The starting design is a 63-residue, three-helix minibinder modelled against a bacterial acyl-CoA thioester hydrolase.

Target sequence: MSSISTPAAPATSPAASATPSPVPGRADYPHFLAIPTRWMDNDVYGHVNNVVYYSYFDTVINEHLIREGGLDIHDGTVVGYCVESQCRYLAPLAFPETIDAGLRVAHLGKSSVRYEIALFRQGEEAPAALGSFVHVFVSRKEIKPTTIPPGIRACLERLRR

Starting design: SEEERLKSIGRTILEYVIADGFGDFKFPARSAKQFKSSLMMYVSPKQADRIVAFFAEALAEAQ

Predicted starting complex, target first:
Amino acid sequence: MSSISTPAAPATSPAASATPSPVPGRADYPHFLAIPTRWMDNDVYGHVNNVVYYSYFDTVINEHLIREGGLDIHDGTVVGYCVESQCRYLAPLAFPETIDAGLRVAHLGKSSVRYEIALFRQGEEAPAALGSFVHVFVSRKEIKPTTIPPGIRACLERLRR
Amino acid sequence: SEEERLKSIGRTILEYVIADGFGDFKFPARSAKQFKSSLMMYVSPKQADRIVAFFAEALAEAQ
């Protein structure tokens, strides 16, 4: 990432990032899923209820793990547990809009992964929301963290940004 | 004991998360609820509450 640098002032700047990162765009996400909003997603005030945004994070993450990572939700021995999730709300969404949910991997550990999600109203370049979501992969029977399975790891590596 | 088992589960999950470099995340009530829901696929609600509490306790100690 190239910051706008101010070479001379004041002396060498502290080690903090030179400028705040801009809000990410569509090009910052290697995977997208189109998610139609539903009538029931809106609250009585006419916008998607804030808690529903987290369901979109789960949707794009798990769709990818299942389709590309080989996650076996019925018979597999390893599952992902969400231990942390957050949402930064930037603009409202509403039925009947369609969401382009962008997914990337910000950090990939031995057993854990941090996803970053951006929800774009279809046709718009600025995101309506930014999500962060952490899975820990655990053995189903023992509830013990385990190495991310190879198929899942390979698909997550392709999403690293 | 059962309590020791549940403590071990919660603390071990946190230890692996920290070892992976995620030790500075927040754990608000919403995250705790979501973690509990995942656990309840395999343990009772009371057991899940204990595991989440031990996980949160270990996170607070690490920060």

Helix 1 lays I9, I13, Y16 and V17 over a nonpolar patch made by target V136, I143 and P145, while its D20 hydrogen-bonds to the target's K110–S112 backbone. The following loop puts F22 against target H107 and R114, and F25 against target E84. Helix 2 runs along the target's Y81–S85 strand, and helix 3 touches target V83 through F55.

The structures and all effects on binding are computed predictions, not measurements. Each variant is compared with its parent sequence, the best design up to that point.

## Variant 1

F25G/F55Y leaves predicted affinity about unchanged, and the parent stays. Glycine gives up the packing on target E84, and tyrosine only grazes target V83, so neither phenylalanine contact seems essential here.

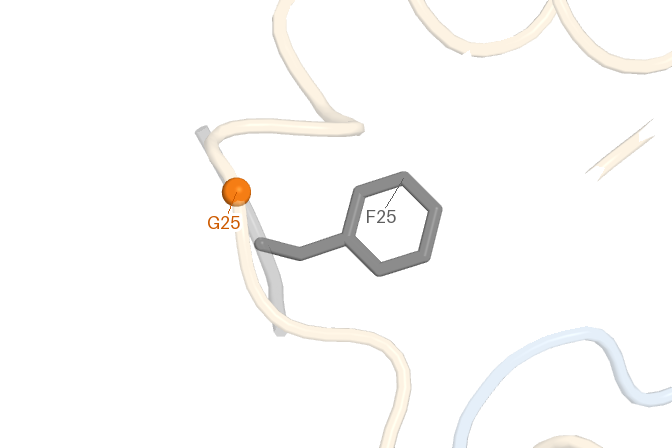
F25G, with the old binder laid onto the new pose, the old side chain gray and the new residue orange; target residues, blue in close-ups, are too distant to be drawn here. Dashes in these pictures mark polar contacts in a single prediction; the description keeps to bonds found in a majority of the models.

## Variant 2

I9N/F35W ranks far worse. In the parent, I9 rests on target I143 and F35 on target Y81 and V83, but the variant cannot be placed reliably. A polar amide on a nonpolar patch or an oversized indole could each be responsible.

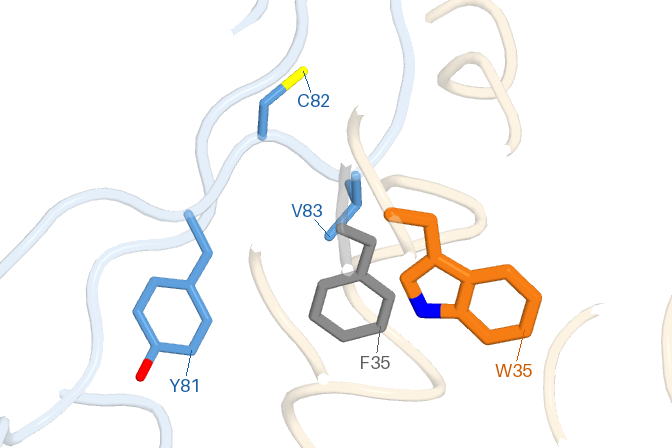
F35W laid onto the parent's pose, beside target Y81, C82 and V83.

## Variant 3

R30I is predicted to be harmless, with no gain, and is not kept. Isoleucine leans on target Y54 as arginine does, suggesting that this contact needs no positive charge.

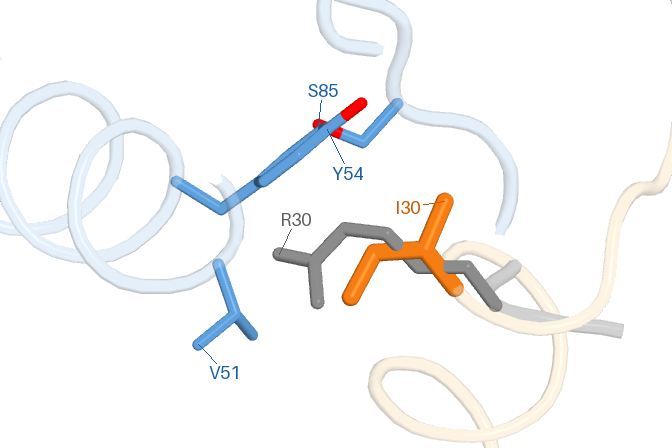
R30I with target V51, Y54 and S85.

## Variant 4

F22L/R30Q comes out ahead in the prediction and becomes the parent sequence. L22 keeps the contacts with target H107, S112 and V113 but loses R114, while Q30 stays on target Y54. No new contact explains the gain, and the credit cannot be divided between the substitutions.

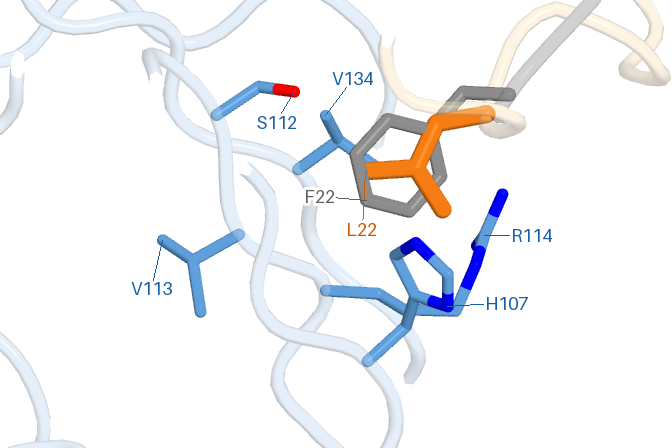
F22L among target H107, S112, V113 and R114.

## Variant 5

With I9S/S38L, predicted affinity falls sharply, and no dependable binding mode emerges. The parent's S38 sits against target Y81 and hydrogen-bonds to the backbone of target C82. Leucine lacks that hydroxyl and may crowd the strand, while serine at position 9 offers target I143 little to pack against.

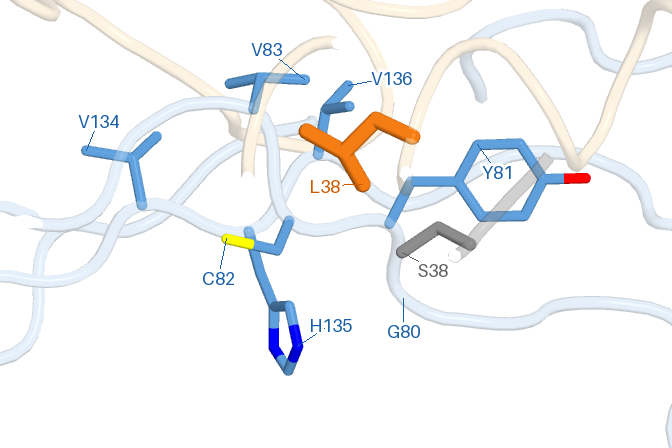
S38L superposed on the parent's pose, near target G80, Y81, C82 and V83.

## Variant 6

V17S/F55Y is strongly disfavored by the calculation. S17 scarcely reaches target V136, Y55 loosens its contact with target V83, and the binder's loop loses packing too. Since F55Y is tolerated in variant 1, the loss of the nonpolar valine is the likelier cause.

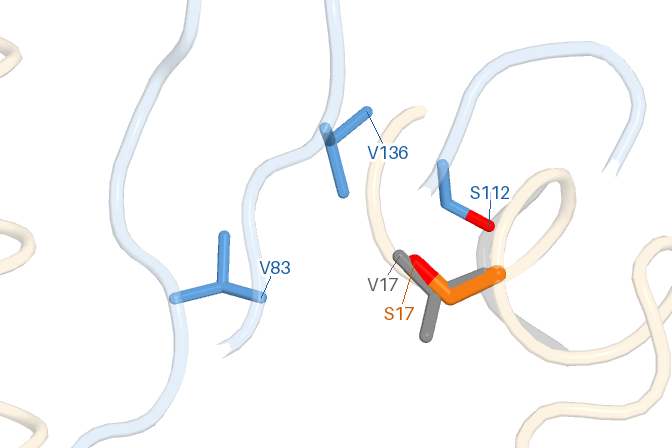
V17S with target V83, S112 and V136.

## Variant 7

Predicted affinity rises with F25L, which is carried forward. Phenylalanine touches only target E84, whereas leucine also reaches V83. Nearby, L22 regains target R114, D24 forms a salt bridge with that arginine, and the K26 backbone hydrogen-bonds to target E84. The branched side chain probably seats the loop in a way that neither the ring nor glycine does.

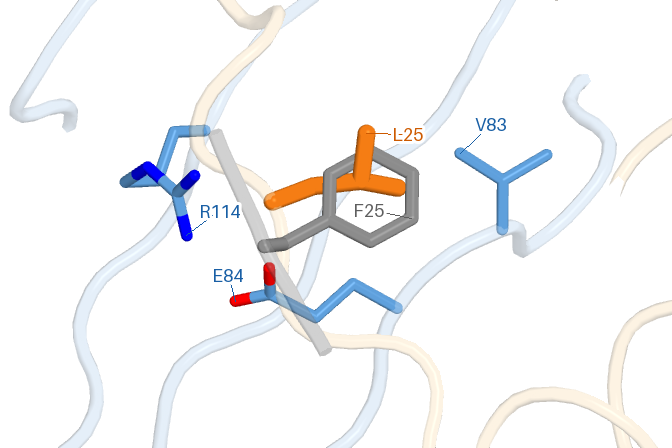
F25L beside target V83, E84 and R114.

## Variant 8

D20T/L25R comes out far behind in the prediction, with no trustworthy pose. The parent's D20 carboxylate accepts hydrogen bonds from the backbone of target K110, S111 and S112, an arrangement threonine is unlikely to reproduce. Arginine, meanwhile, brings a charge to where leucine covers target V83. Either could account for the loss.

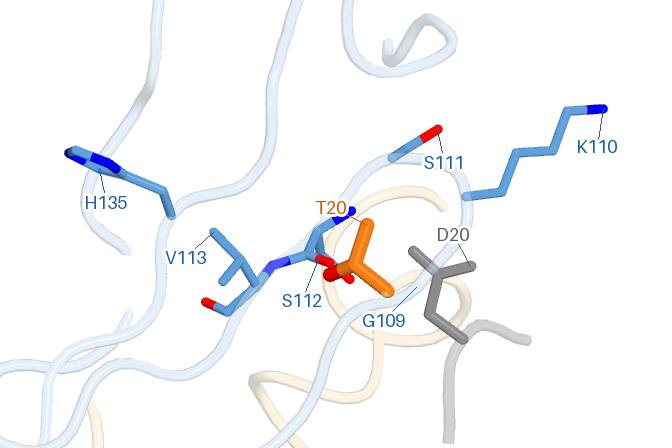
D20T laid onto the parent's pose, next to target G109, K110, S111 and S112.

## Variant 9

D24N ranks level with the parent, which is retained. The neutral amide gives up the salt bridge and only brushes target R114, so that charge pair appears to contribute little.

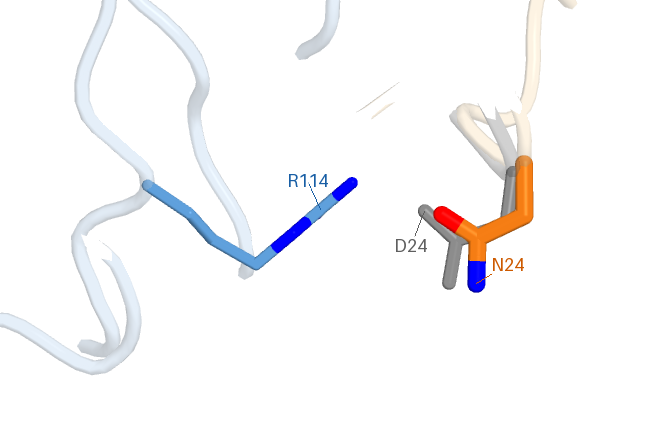
D24N and target R114.

## Variant 10

D24Q/S38F is predicted to be very harmful. Q24 makes no lasting contact, and L22 slips off target R114. F38 lies against target V79 and Y81 but loses the hydrogen bond to the target's C82 backbone. Given the tolerance of D24N, suspicion falls mainly on position 38, where extra nonpolar surface seems a poor exchange for a small hydroxyl.

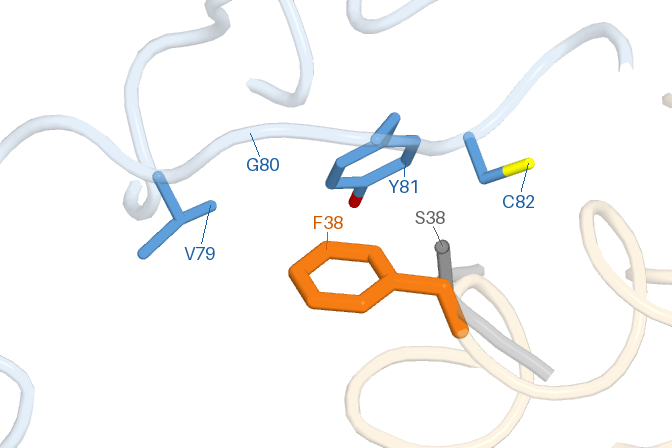
S38F against target V79, G80, Y81 and C82.

## Variant 11

F27L ranks worse. The phenylalanine rests on target V83, which leucine hardly reaches. L25 and F55 also lose that valine, and I13 replaces V17 on target V136. The ring may therefore organize the nonpolar side chains around it.

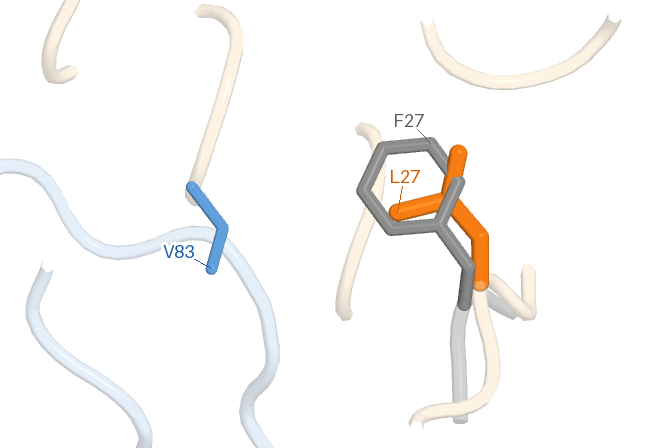
F27L beside target V83.

## Variant 12

P28D/Y42D is favored by the calculation, and both substitutions join the parent sequence. Where proline only grazes target Q86, D28 hydrogen-bonds to it, as now do S31 and the K26 backbone. D42 trades tyrosine's packing on target Y81 for a hydrogen bond, forms a salt bridge with target R140 and touches target I143. Both sites gain polar partners, but their contributions are not separated.

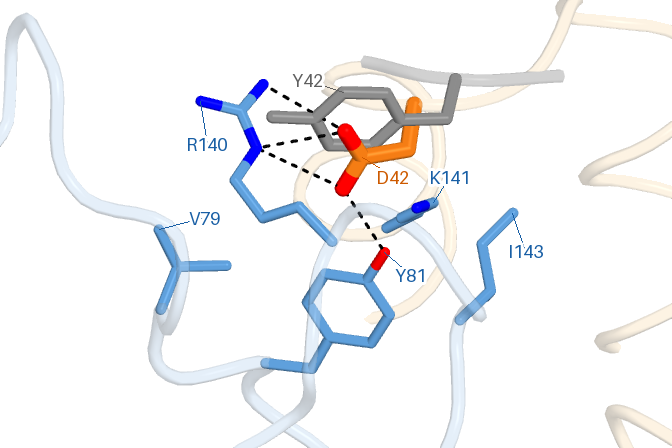
Y42D with target Y81, R140 and I143.

## Variant 13

Q34S/D42G makes little difference to predicted affinity and is dropped. S34 still touches target C82 but loses glutamine's hydrogen bonds to target D58 and S85, and G42 loses the salt bridge to target R140. The contacts do not explain this tolerance, which cautions against crediting that bridge for the previous gain.

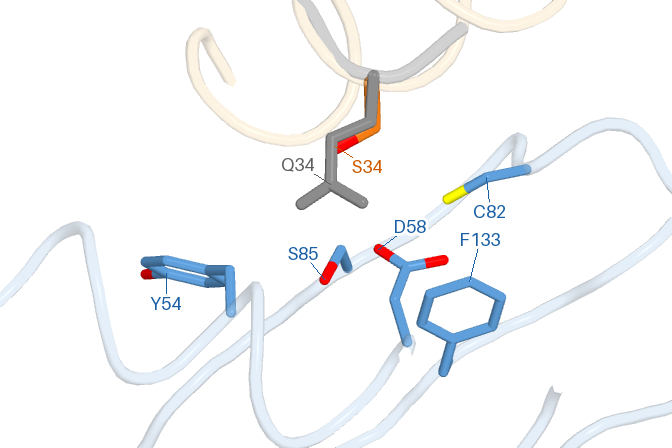
Q34S among target Y54, D58, C82 and S85.

## Variant 14

I13L/K26Q comes out even in the prediction, so the parent stands. L13 keeps target P145 and exchanges target Y81 for V136. Q26 preserves the hydrogen bonds to target E84 and Q86, as expected for bonds made by the binder's backbone.

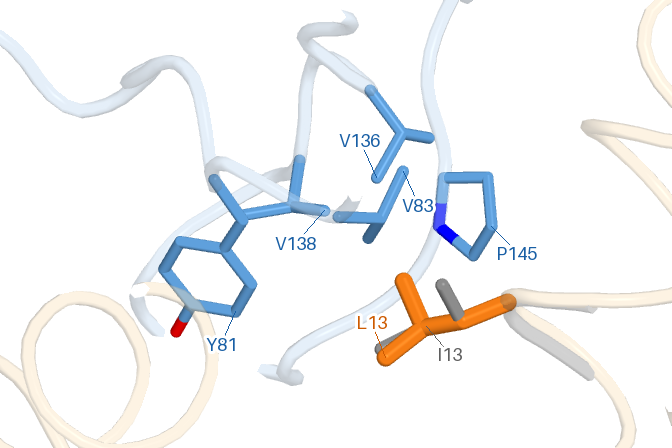
I13L near target Y81, V136 and P145.

## Variant 15

Q34S/M41R is predicted to be neutral and is not adopted. S34 again sheds glutamine's hydrogen bonds. R41 loses methionine's packing on target V79 and Y81, but keeps its backbone bond to target R140 and adds a hydrogen bond to the target's G80 backbone, which may compensate.

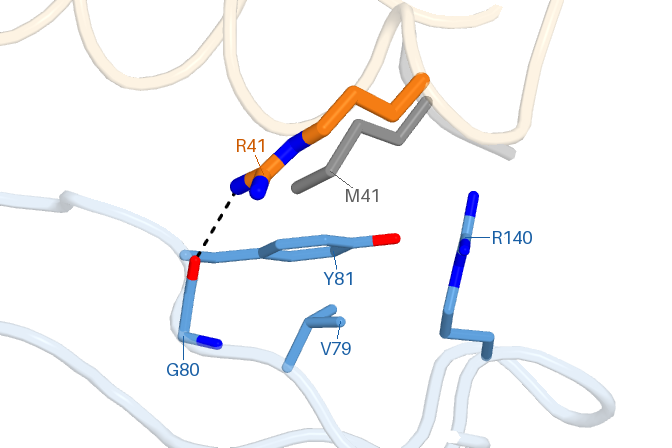
M41R with target V79, G80, Y81 and R140.

## Variant 16

Predicted affinity falls steeply for I9K/L39K, and the binder's placement becomes uncertain. In the parent, I9 covers target I143 and L39 rests on target Y81. Burying lysine at either site would probably be costly, though the pair does not reveal which matters more.

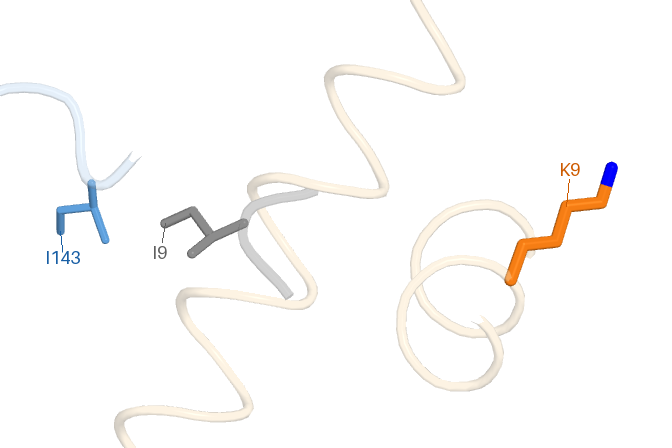
I9K superposed on the parent's pose, beside target I143.

## What the target favors

The best design is variant 12, which carries F22L/F25L/P28D/R30Q/Y42D. It ranks far better than the start, and its interface is predicted with confidence.

Final sequence: SEEERLKSIGRTILEYVIADGLGDLKFDAQSAKQFKSSLMMDVSPKQADRIVAFFAEALAEAQ

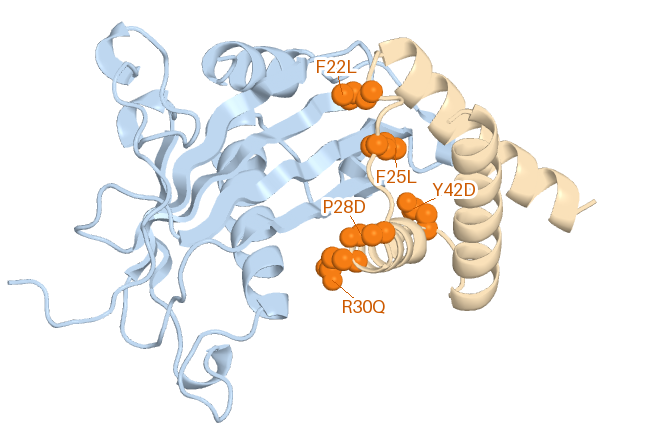
The final complex, with the target pale blue, the binder pale orange and side chains that differ from the start as orange spheres.

The predictions favor nonpolar cover in two places. Binder I9, I13 and V17 supply aliphatic side chains for target I143, P145 and V136, while L25, F27, F35 and L39 cover target Y81 and V83. Single substitutions give the clearest preferences: leucine over phenylalanine at position 25, and the reverse at 27.

Around this packing, the favored designs keep short polar side chains that bond to the target's backbone, D20 at target K110–S112 and S38 at target C82. Binder L22 with Q30, and D28 with D42, are predicted to help as pairs. The side-chain bonds of binder D24, Q34 and D42 look dispensable, and positions 26, 30 and 41 allow some variety.

The calculation disfavors variants with polar or charged residues at binder positions 9, 17 and 39, extra bulk at 35 or 38, or threonine at 20 combined with arginine at 25. These warnings all come from paired substitutions, and they recur for positions 9 and 38.